# An antibody Fv against the ubiquitin-like domain of ubiquitin domain-containing protein 2

The target is the ubiquitin-like domain of zebrafish (Danio rerio) ubiquitin domain-containing protein 2.

Target sequence, whose residues carry no prefix: CQLRLRLSTGRDLRLAVRTSDSVQQMKRRLQTQEGVAATSQRWFFSGRPLTDKMKLEELKISRDYVVQVIVSQPPT

Starting Fv, with heavy (H:) and light (L:) chains each numbered sequentially: VH: QVQLVQSGAEVKKPGASVKVSCKASGYTFKYSVINWMRQAPGQGLEWMGWIMVVFRDATYADKFQGRVTFTLDTSISTAYMELSRLRSDDTAVYYCARDSPETTDSSAFDIWGQGTLVTVSS VL: DVVMTQSPLSLPVTLGQPASISCRSSQSFDGSDGSIYLHWYLQKPGQSPQLLIYEVSNRFSGVPDRFSGSGSGTDFTLKISRVEAEDVGVYYCMQSSHWPPTFGQGTKLEIK

Here is the predicted structure of the unmutated complex.
């Protein structure tokens, strides 16, 4: 499925993920797509942090909601 | 140097509101998450909520929902906490703290403000 | 909410001797990707808290190596190998693995 992301860099994008993905796996997909190290990513939904072991299917994020990502070191 | 500097002590009556400021310096405020905690006299620390500066999104602990508001003035790198309808048991030192940019997604607080004593008495 | 229980609540220690502080959570933090979001803070008298240890065992920048953290599951420990006068204050554990973040009730370390 497609997950909507809003990055602290100012970019809005969609990320292809599986419902069985953990947040850690989704961070790695974002790293591959955008060049942002997974370890520099902090993910939030509805203002609450998403930790690496949480799975997308457990988060009940509908496709209309946006996950916010703070990137502490932008790619260079 | 990286620091958070808070506004001075306040004395308030029950039913009033208080607004505490937290000014950041020495780092890029835009990417920070600012947390608010309080510590009643002789007691431990209690998390009140946070605000993600870049997104201007605040999240409040359930206990404070409806009474607390977090706002920002990014032009002066300052976060604010306003607590309304004060009661005597709101007497506490209030702290701001940032999430460390050097930790993973763990929300460790590496820099704290000096604290602001708010006393609520009749 | 996850309850963090510290012991002892009061810890008188002779200068130069080791000290150990325990923190127990009401829920296990196992099953993460190897990161357990359990942190330790020191609040010296008259000061705001300062970060000592993050993610169980990592010393924050500038923290002396006499401080160490360990633990897993529900049981976590902060150790000071040789207590110095500047170590006086209240020690708090905090978890951020389960929303919302919660603190232990504190352990007051004093020189006797």
């Amino acid at each position: 499925c497609q997950l909507r992301l809003r990055l602290s860099t100012g970019r809005d994008l969609r990320l292809a993920v599986r419902t069985s993905d953990s947040v850690q796996q989704m961070k790695r997909r974002l790293q591959t797509q955008e060049g942002v190290a997974a370890t520099s990513q902090r993910w939030f939904f509805s203002g609450r942090p998403l930790t690496d072991k949480m799975k997308l299917e457990e988060l009940k994020i509908s496709r209309d909601y946006v996950v916010q990502v703070i990137v502490s070191q932008p790619p260079t | 140097q990286v620091q958070l500097v808070q506004s001075g002590a306040e004395v308030k009556k029950p039913g009033a509101s208080v607004k505490v400021s937290c000014k950041a310096s020495g780092y890029t405020f835009k990417y920070s998450v600012i947390n608010w905690m309080r510590q009643a006299p002789g007691q431990g620390l209690e998390w009140m909520g946070w605000i993600m500066v870049v997104f201007r999104d605040a999240t409040y602990a359930d206990k404070f929902q409806g009474r607390v508001t977090f706002t920002l003035d990014t032009s002066i790198s300052t976060a604010y906490m306003e607590l309304s309808r004060l009661r005597s048991d709101d007497t506490a030192v209030y702290y701001c703290a940032r999430d460390s940019p050097e930790t993973t997604d763990s929300s460790a607080f590496d820099i704290w403000g000096q604290g602001t004593l708010v006393t609520v008495s009749s | 909410d996850v309850v963090m229980t510290q012991s002892p609540l009061s810890l008188p220690v002779t200068l130069g001797q080791p000290a150990s502080i325990s923190c127990r959570s009401s829920q296990s933090f196992d099953g993460s990707d190897g990161s357990i979001y359990l942190h330790w803070y020191l609040q010296k008298p008259g000061q705001s808290p300062q970060l000592l240890i993050y993610e169980v065992s990592n010393r924050f920048s500038g923290v002396p190596d006499r401080f160490s953290g360990s633990g897993s599951g529900t049981d976590f420990t902060l150790k000071i190998s040789r207590v110095e006068a500047e170590d006086v204050g209240v020690y708090y554990c905090m978890q951020s693995s389960h929303w919302p973040p919660t603190f232990g009730q504190g352990t007051k370390l004093e020189i006797k």

All structures and binding effects here are computed, not measured.

## Step 1: H:V33Y/L:S97T

Problem: Is the H:V33Y/L:S97T variant predicted to be a weaker or stronger partner for the target?

Solution: Weaker, it appears, so the starting design remains the incumbent. H:V33 in CDR-H1 grazes target R42, F44 and I70, while L:S97 in CDR-L3 grazes T51. The variant cannot be placed reliably. Tyrosine may be too bulky here, but its effect is not isolated.

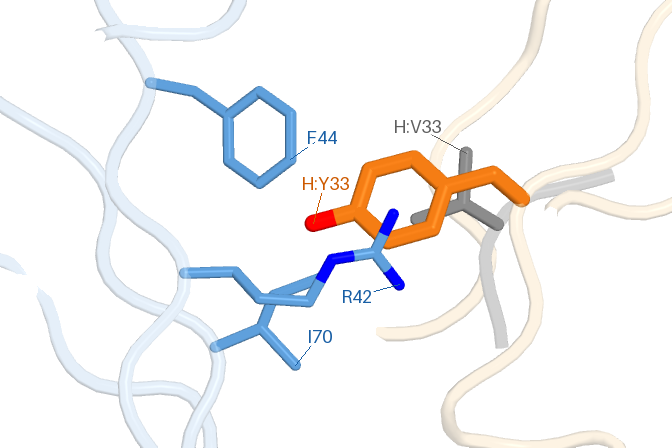
H:V33Y beside target R42, F44 and I70, with the old side chain gray, the new one orange and target residues blue. These views use one predicted model apiece and draw its polar contacts as dashes; the text counts only contacts that most of the models share.

## Step 2: H:M52E/H:F55E/H:D57L

Problem: Does H:M52E/H:F55E/H:D57L leave predicted binding unchanged?

Solution: No, it falls sharply, and the incumbent stays. In CDR-H2, H:M52 rests against target F44 and I70, H:F55 covers R6, L7, S8, Q68 and V69, and H:D57 hydrogen-bonds to Q68. No dependable pose emerges afterward, plausibly because carboxylates suit this largely nonpolar surface poorly and leucine cannot supply the hydrogen bond.

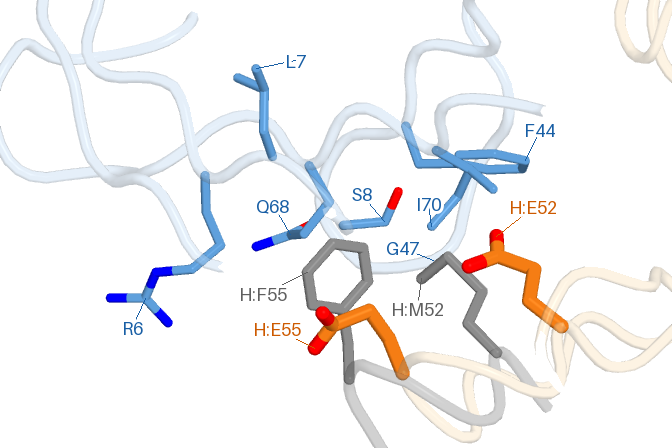
H:F55E and H:M52E with target R6, L7, S8, F44, Q68 and I70.

## Step 3: L:D33N/L:S35D

Problem: Would L:D33N/L:S35D strengthen the binder's modelled grip?

Solution: Yes, and the variant becomes the incumbent. Neither original CDR-L1 residue has a steady target contact. Now L:N33 brushes target K53 and L:D35 lies against it. Shifting the negative charge to position 35 may place it better for the positive lysine.

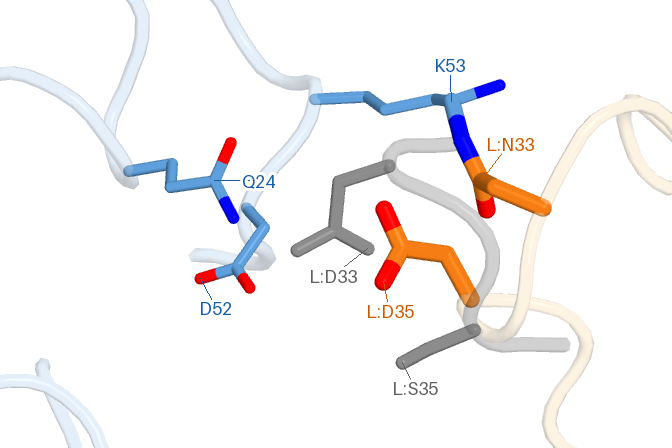
L:S35D and L:D33N with target Q24, D52 and K53.

## Step 4: H:E102Y/H:D105Q/L:S32P

Problem: If you try H:E102Y/H:D105Q/L:S32P, what outcome would you anticipate?

Solution: A predicted improvement, and all three carry forward. In CDR-H3, H:D105 forms a salt bridge with target K27 but sits near the like-charged D52. Neutral H:Q105 gives up that bridge and meets D52 through packing and a hydrogen bond.

Position H:102 has no steady contact before or after, and L:32 still grazes K53. Elsewhere, L:N33 gains a hydrogen bond to E58 and L:D35 reaches T51. No single substitution can claim the benefit.

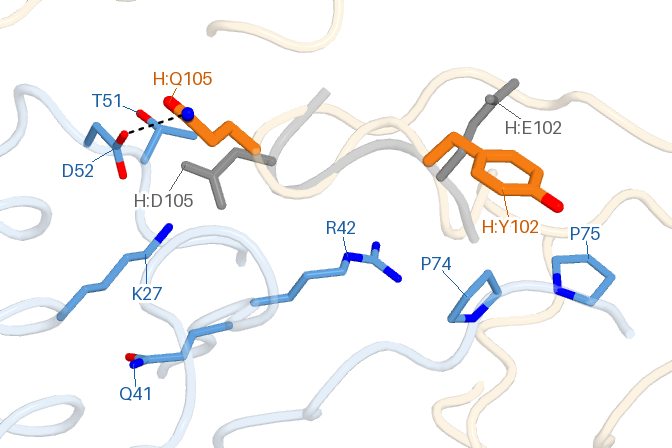
H:D105Q and H:E102Y with target K27, T51, D52, P74 and P75.

## Step 5: H:F55D/L:Y37G

Problem: The H:F55D/L:Y37G variant and the incumbent are predicted to bind about equally. True or false?

Solution: False; the variant is predicted to bind far worse and is dropped. It removes the H:F55 ring from the target patch around L7 and V69, and the L:Y37 ring of CDR-L1 from T51. Its pose is uncertain, but lost aromatic packing is a likely cause.

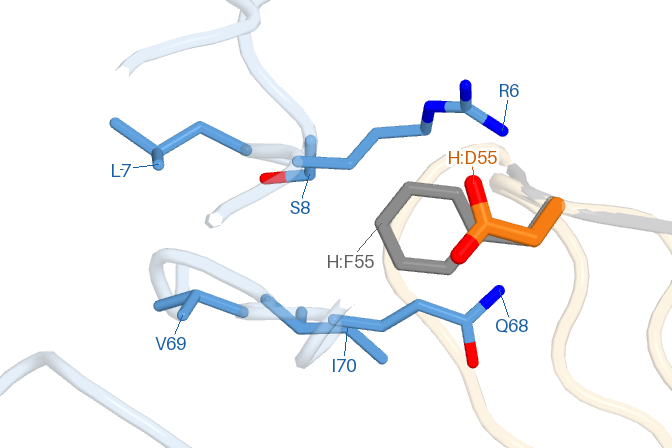
H:F55D, laid onto the earlier design's pose, with target R6, L7, S8, Q68, V69 and I70.

## Step 6: H:Y31L

Problem: Does H:Y31L make a weaker or stronger partner for the target?

Solution: Stronger, by prediction, and it is kept. In CDR-H1, H:Y31 leans on target S8, whereas H:L31 settles against I70 and S72. This substitution stands alone and earns the credit, perhaps because branched, nonpolar leucine fits well beside I70.

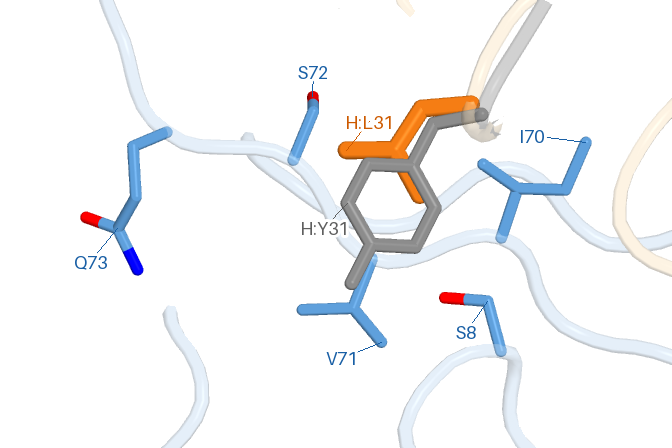
H:Y31L with target S8, I70, V71, S72 and Q73.

## Step 7: H:W50D/H:M52F

Problem: Is computed binding unchanged by H:W50D/H:M52F?

Solution: No, it drops steeply, so the incumbent holds. H:W50 in CDR-H2 spans target F44, G47, R48 and P49 and hydrogen-bonds to the G47 backbone, while H:M52 meets F44 and I70. The variant has no trustworthy pose. Aspartate probably cannot replace the broad indole ring, and rigid phenylalanine may also fit poorly.

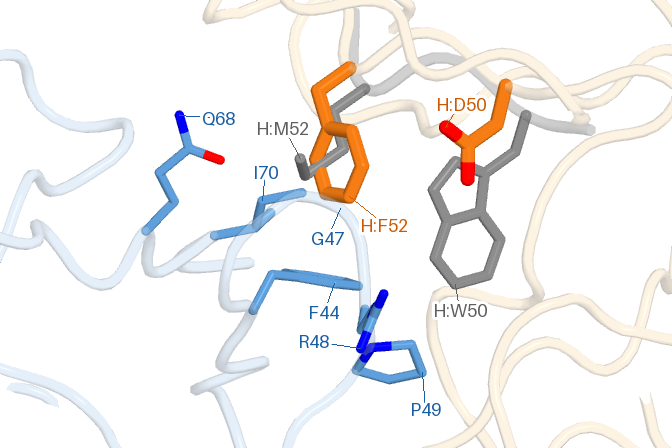
H:M52F and H:W50D with target F44, G47, R48, P49 and I70.

## Step 8: L:G34T/L:S97Q

Problem: Would L:G34T/L:S97Q tighten the binder's hold?

Solution: No, predicted binding stays roughly where it is, and neither is adopted. Position L:34 only skims target K53 either way, and L:97 has no steady partner. H:W50 loses its contact with R48 and L:D35 its contacts with T51, at no evident net cost.

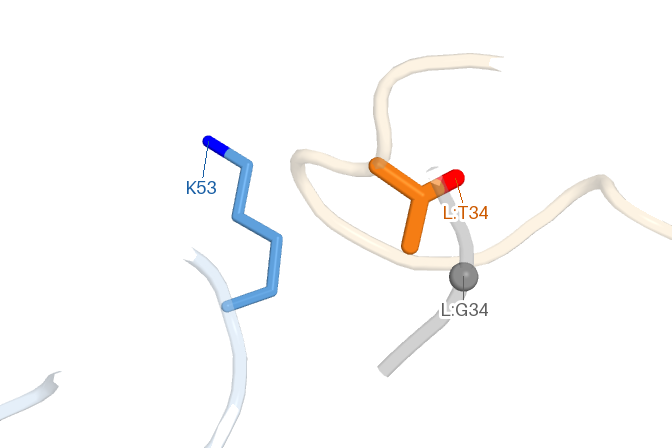
L:G34T beside target K53, with the old binder laid onto the new pose.

## Step 9: H:M52I/H:D57T

Problem: What would you expect H:M52I/H:D57T to do to binding?

Solution: Improve it, according to the prediction, and both join the incumbent. H:I52 keeps methionine's contacts with target F44 and I70 and adds G47. H:T57 preserves the hydrogen bond to Q68 without a charge. The pair may succeed by refining the fit while each position keeps its role.

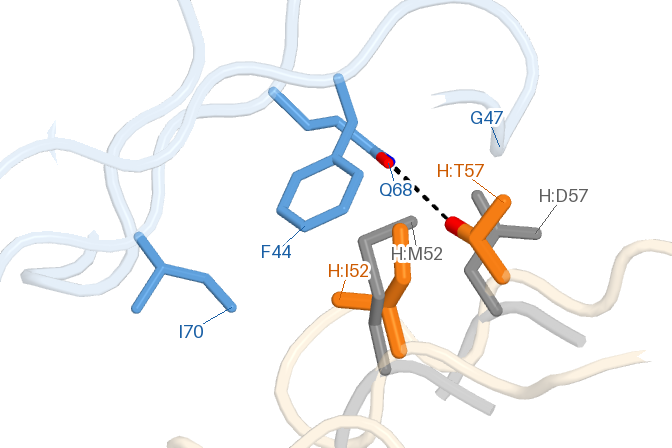
H:M52I and H:D57T with target F44, G47, Q68 and I70.

## Step 10: H:F55L/H:Y102E

Problem: True or false: the H:F55L/H:Y102E variant roughly matches the incumbent in predicted binding.

Solution: False; it fares far worse and is discarded. Of the target patch under H:F55, leucine retains only Q68. H:Y102, which by now rests on P75, loses that contact as glutamate. Hydrogen bonds from H:T57 to Q68 and H:Q105 to D52 vanish, and new ones to R42 and K27 do not compensate. Nonpolar character alone may be insufficient at H:55, though H:Y102E could share the blame.

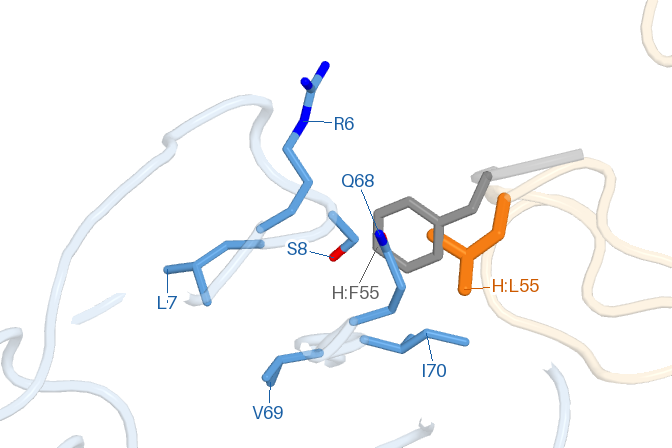
H:F55L with target R6, L7, S8, Q68, V69 and I70.

## Step 11: H:I52T/H:F55Q/H:T59N

Problem: Is the H:I52T/H:F55Q/H:T59N variant a weaker or stronger partner?

Solution: Much weaker, the prediction suggests, and the incumbent stands. H:I52 and H:F55 cover the target's strands, and H:T59 hydrogen-bonds to the G47 backbone. With all three replaced, no convincing pose is found. Making both packing residues polar probably undermines the nonpolar center of the interface.

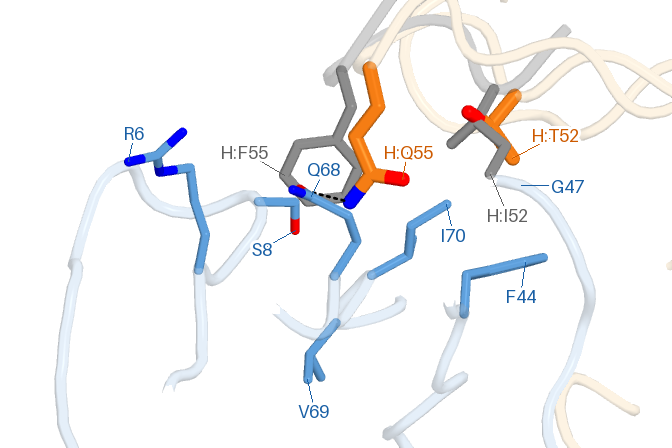
H:F55Q and H:I52T with target R6, S8, F44, G47, Q68, V69 and I70.

## Step 12: H:F55P/L:Y37I

Problem: Does H:F55P/L:Y37I leave modelled binding as it is?

Solution: No, it goes down a long way, and neither is kept. L:I37 still meets target T51, as tyrosine does, but H:P55 touches only Q68, abandoning R6, L7, S8 and V69. H:V54 also loses S8, and H:T57 its bond to Q68. Proline may both shrink the contact surface and disturb CDR-H2.

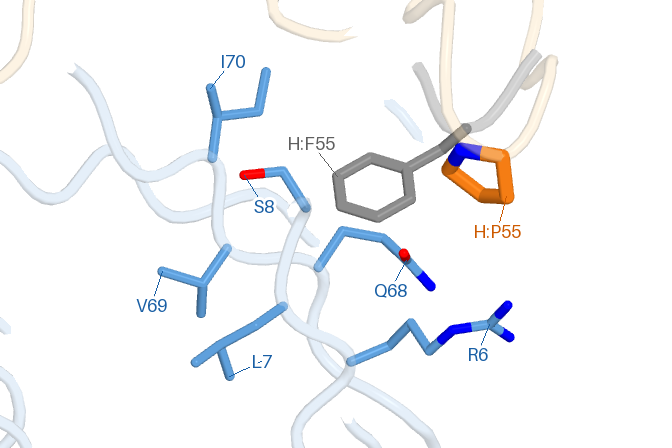
H:F55P with target R6, L7, S8, Q68, V69 and I70.

## Step 13: H:I34M/H:S107V

Problem: Would H:I34M/H:S107V give the binder a firmer grip?

Solution: Yes, predicted binding strengthens, and both carry forward. Position H:34 in CDR-H1 has no steady target contact in either form, while H:V107 in CDR-H3 newly brushes P49. L:W99 gains packing against P49, and L:D35 trades a hydrogen bond to the K53 backbone for a salt bridge with that lysine. The benefit may be indirect, through loop positioning.

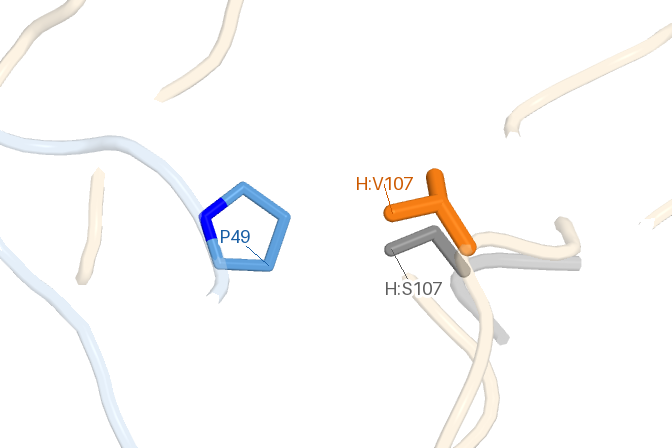
H:S107V beside target P49.

## Step 14: H:T103L/H:A108L/H:F109P/L:G34V

Problem: What outcome would you anticipate from H:T103L/H:A108L/H:F109P/L:G34V?

Solution: An improvement in computed binding, giving a new incumbent. The three CDR-H3 positions lack steady target contacts before and after, and L:34 still just skims K53, so their own contacts do not explain it. However, the backbones of H:S100 and H:S106 gain hydrogen bonds to R42, and H:Q105 reaches T51, suggesting a better-seated loop.

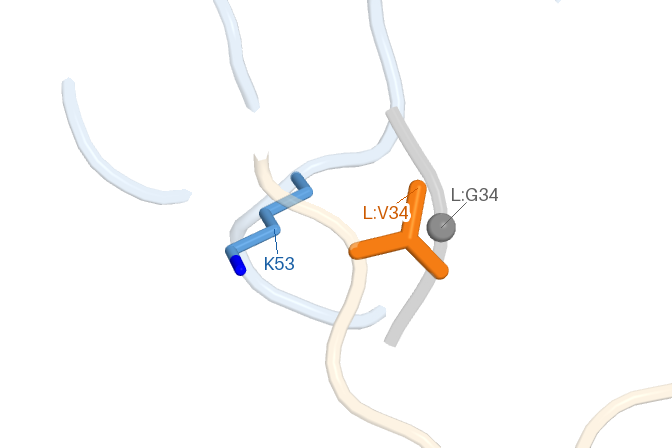
L:G34V beside target K53.

## Step 15: H:F55Q/H:T59E

Problem: The H:F55Q/H:T59E variant is expected to bind about as well as the incumbent. True or false?

Solution: False; predicted binding is worse, and the incumbent stays. H:E59 exchanges threonine's hydrogen bond to target G47 for packing and a salt bridge with R48. H:Q55, however, keeps only Q68 from the phenylalanine's patch, and H:L31 and H:I52 both lose I70. The lost packing seems to outweigh the new charge pair.

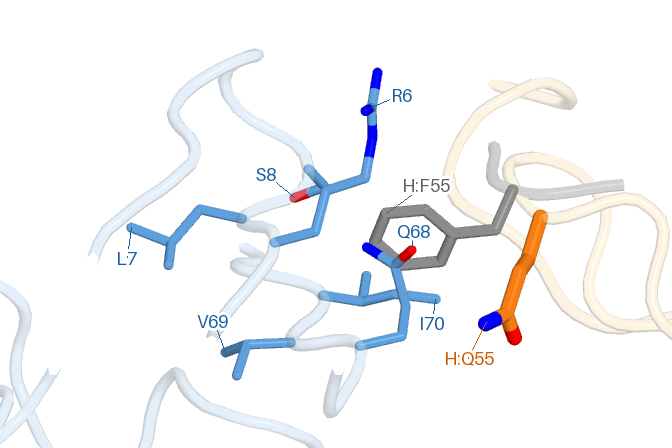
H:F55Q with target R6, L7, S8, Q68, V69 and I70.

## Step 16: H:S100A/H:Q105D

Problem: Is the H:S100A/H:Q105D variant predicted to be a weaker or stronger partner?

Solution: Apparently neither, so the incumbent is retained. H:A100 merely grazes target R42, losing the backbone hydrogen bond of H:S100. H:D105 keeps glutamine's contact with T51 and its bond to the D52 backbone, but brings like charges together again. This tolerance cautions against crediting step 4 to H:D105Q alone.

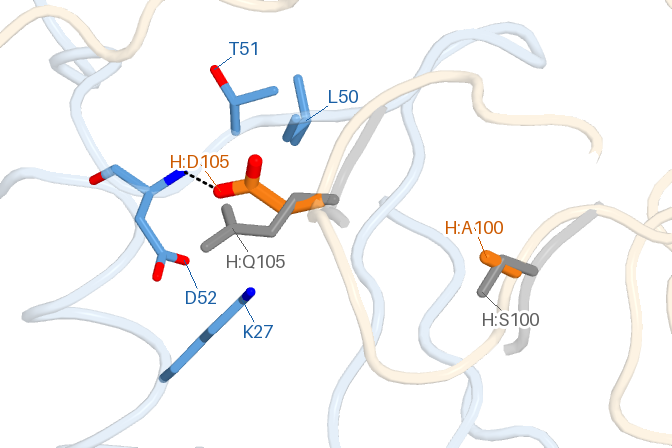
H:Q105D and H:S100A with target K27, L50, T51 and D52.

## The resulting design

The best design is the incumbent from step 14, with a confidently modelled interface and far better predicted binding than the start. It carries H:Y31L/H:I34M/H:M52I/H:D57T/H:E102Y/H:T103L/H:D105Q/H:S107V/H:A108L/H:F109P and L:S32P/L:D33N/L:G34V/L:S35D.

Final sequence: VH: QVQLVQSGAEVKKPGASVKVSCKASGYTFKLSVMNWMRQAPGQGLEWMGWIIVVFRTATYADKFQGRVTFTLDTSISTAYMELSRLRSDDTAVYYCARDSPYLTQSVLPDIWGQGTLVTVSS VL: DVVMTQSPLSLPVTLGQPASISCRSSQSFDGPNVDIYLHWYLQKPGQSPQLLIYEVSNRFSGVPDRFSGSGSGTDFTLKISRVEAEDVGVYYCMQSSHWPPTFGQGTKLEIK

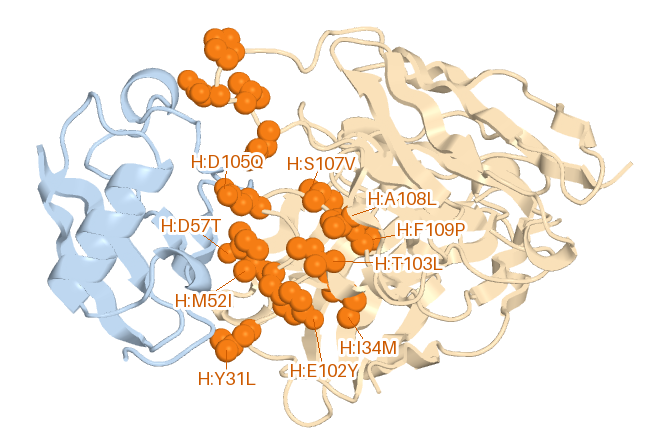
The whole final complex, with the target pale blue, the binder pale orange and side chains that differ from the start as orange spheres.

## What does this target want from a binder?

The predictions favor nonpolar cover for the target's strands, chiefly from CDR-H2: tryptophan at H:50 over F44 and P49, isoleucine at H:52 against F44 and I70, and phenylalanine at H:55 across R6, L7, S8, Q68 and V69. CDR-H1 adds leucine at H:31 beside I70 and a compact valine at H:33 against F44.

Around that center, they favor matched polar partners. Threonines at H:57 and H:59 hydrogen-bond to Q68 and G47, H:D99 and the CDR-H3 backbone hold R42, and L:D35 pairs with K53. H:Q105 meets D52, although aspartate appears tolerated there. The rings of L:Y37 and L:W99 cover T51, R48 and P49.

The predictions disfavor charged or polar replacements at H:50 and H:52, and possibly extra bulk at H:33. Most consistently, they favor keeping H:F55: every variant lacking it is predicted to bind worse, though each also carries other substitutions.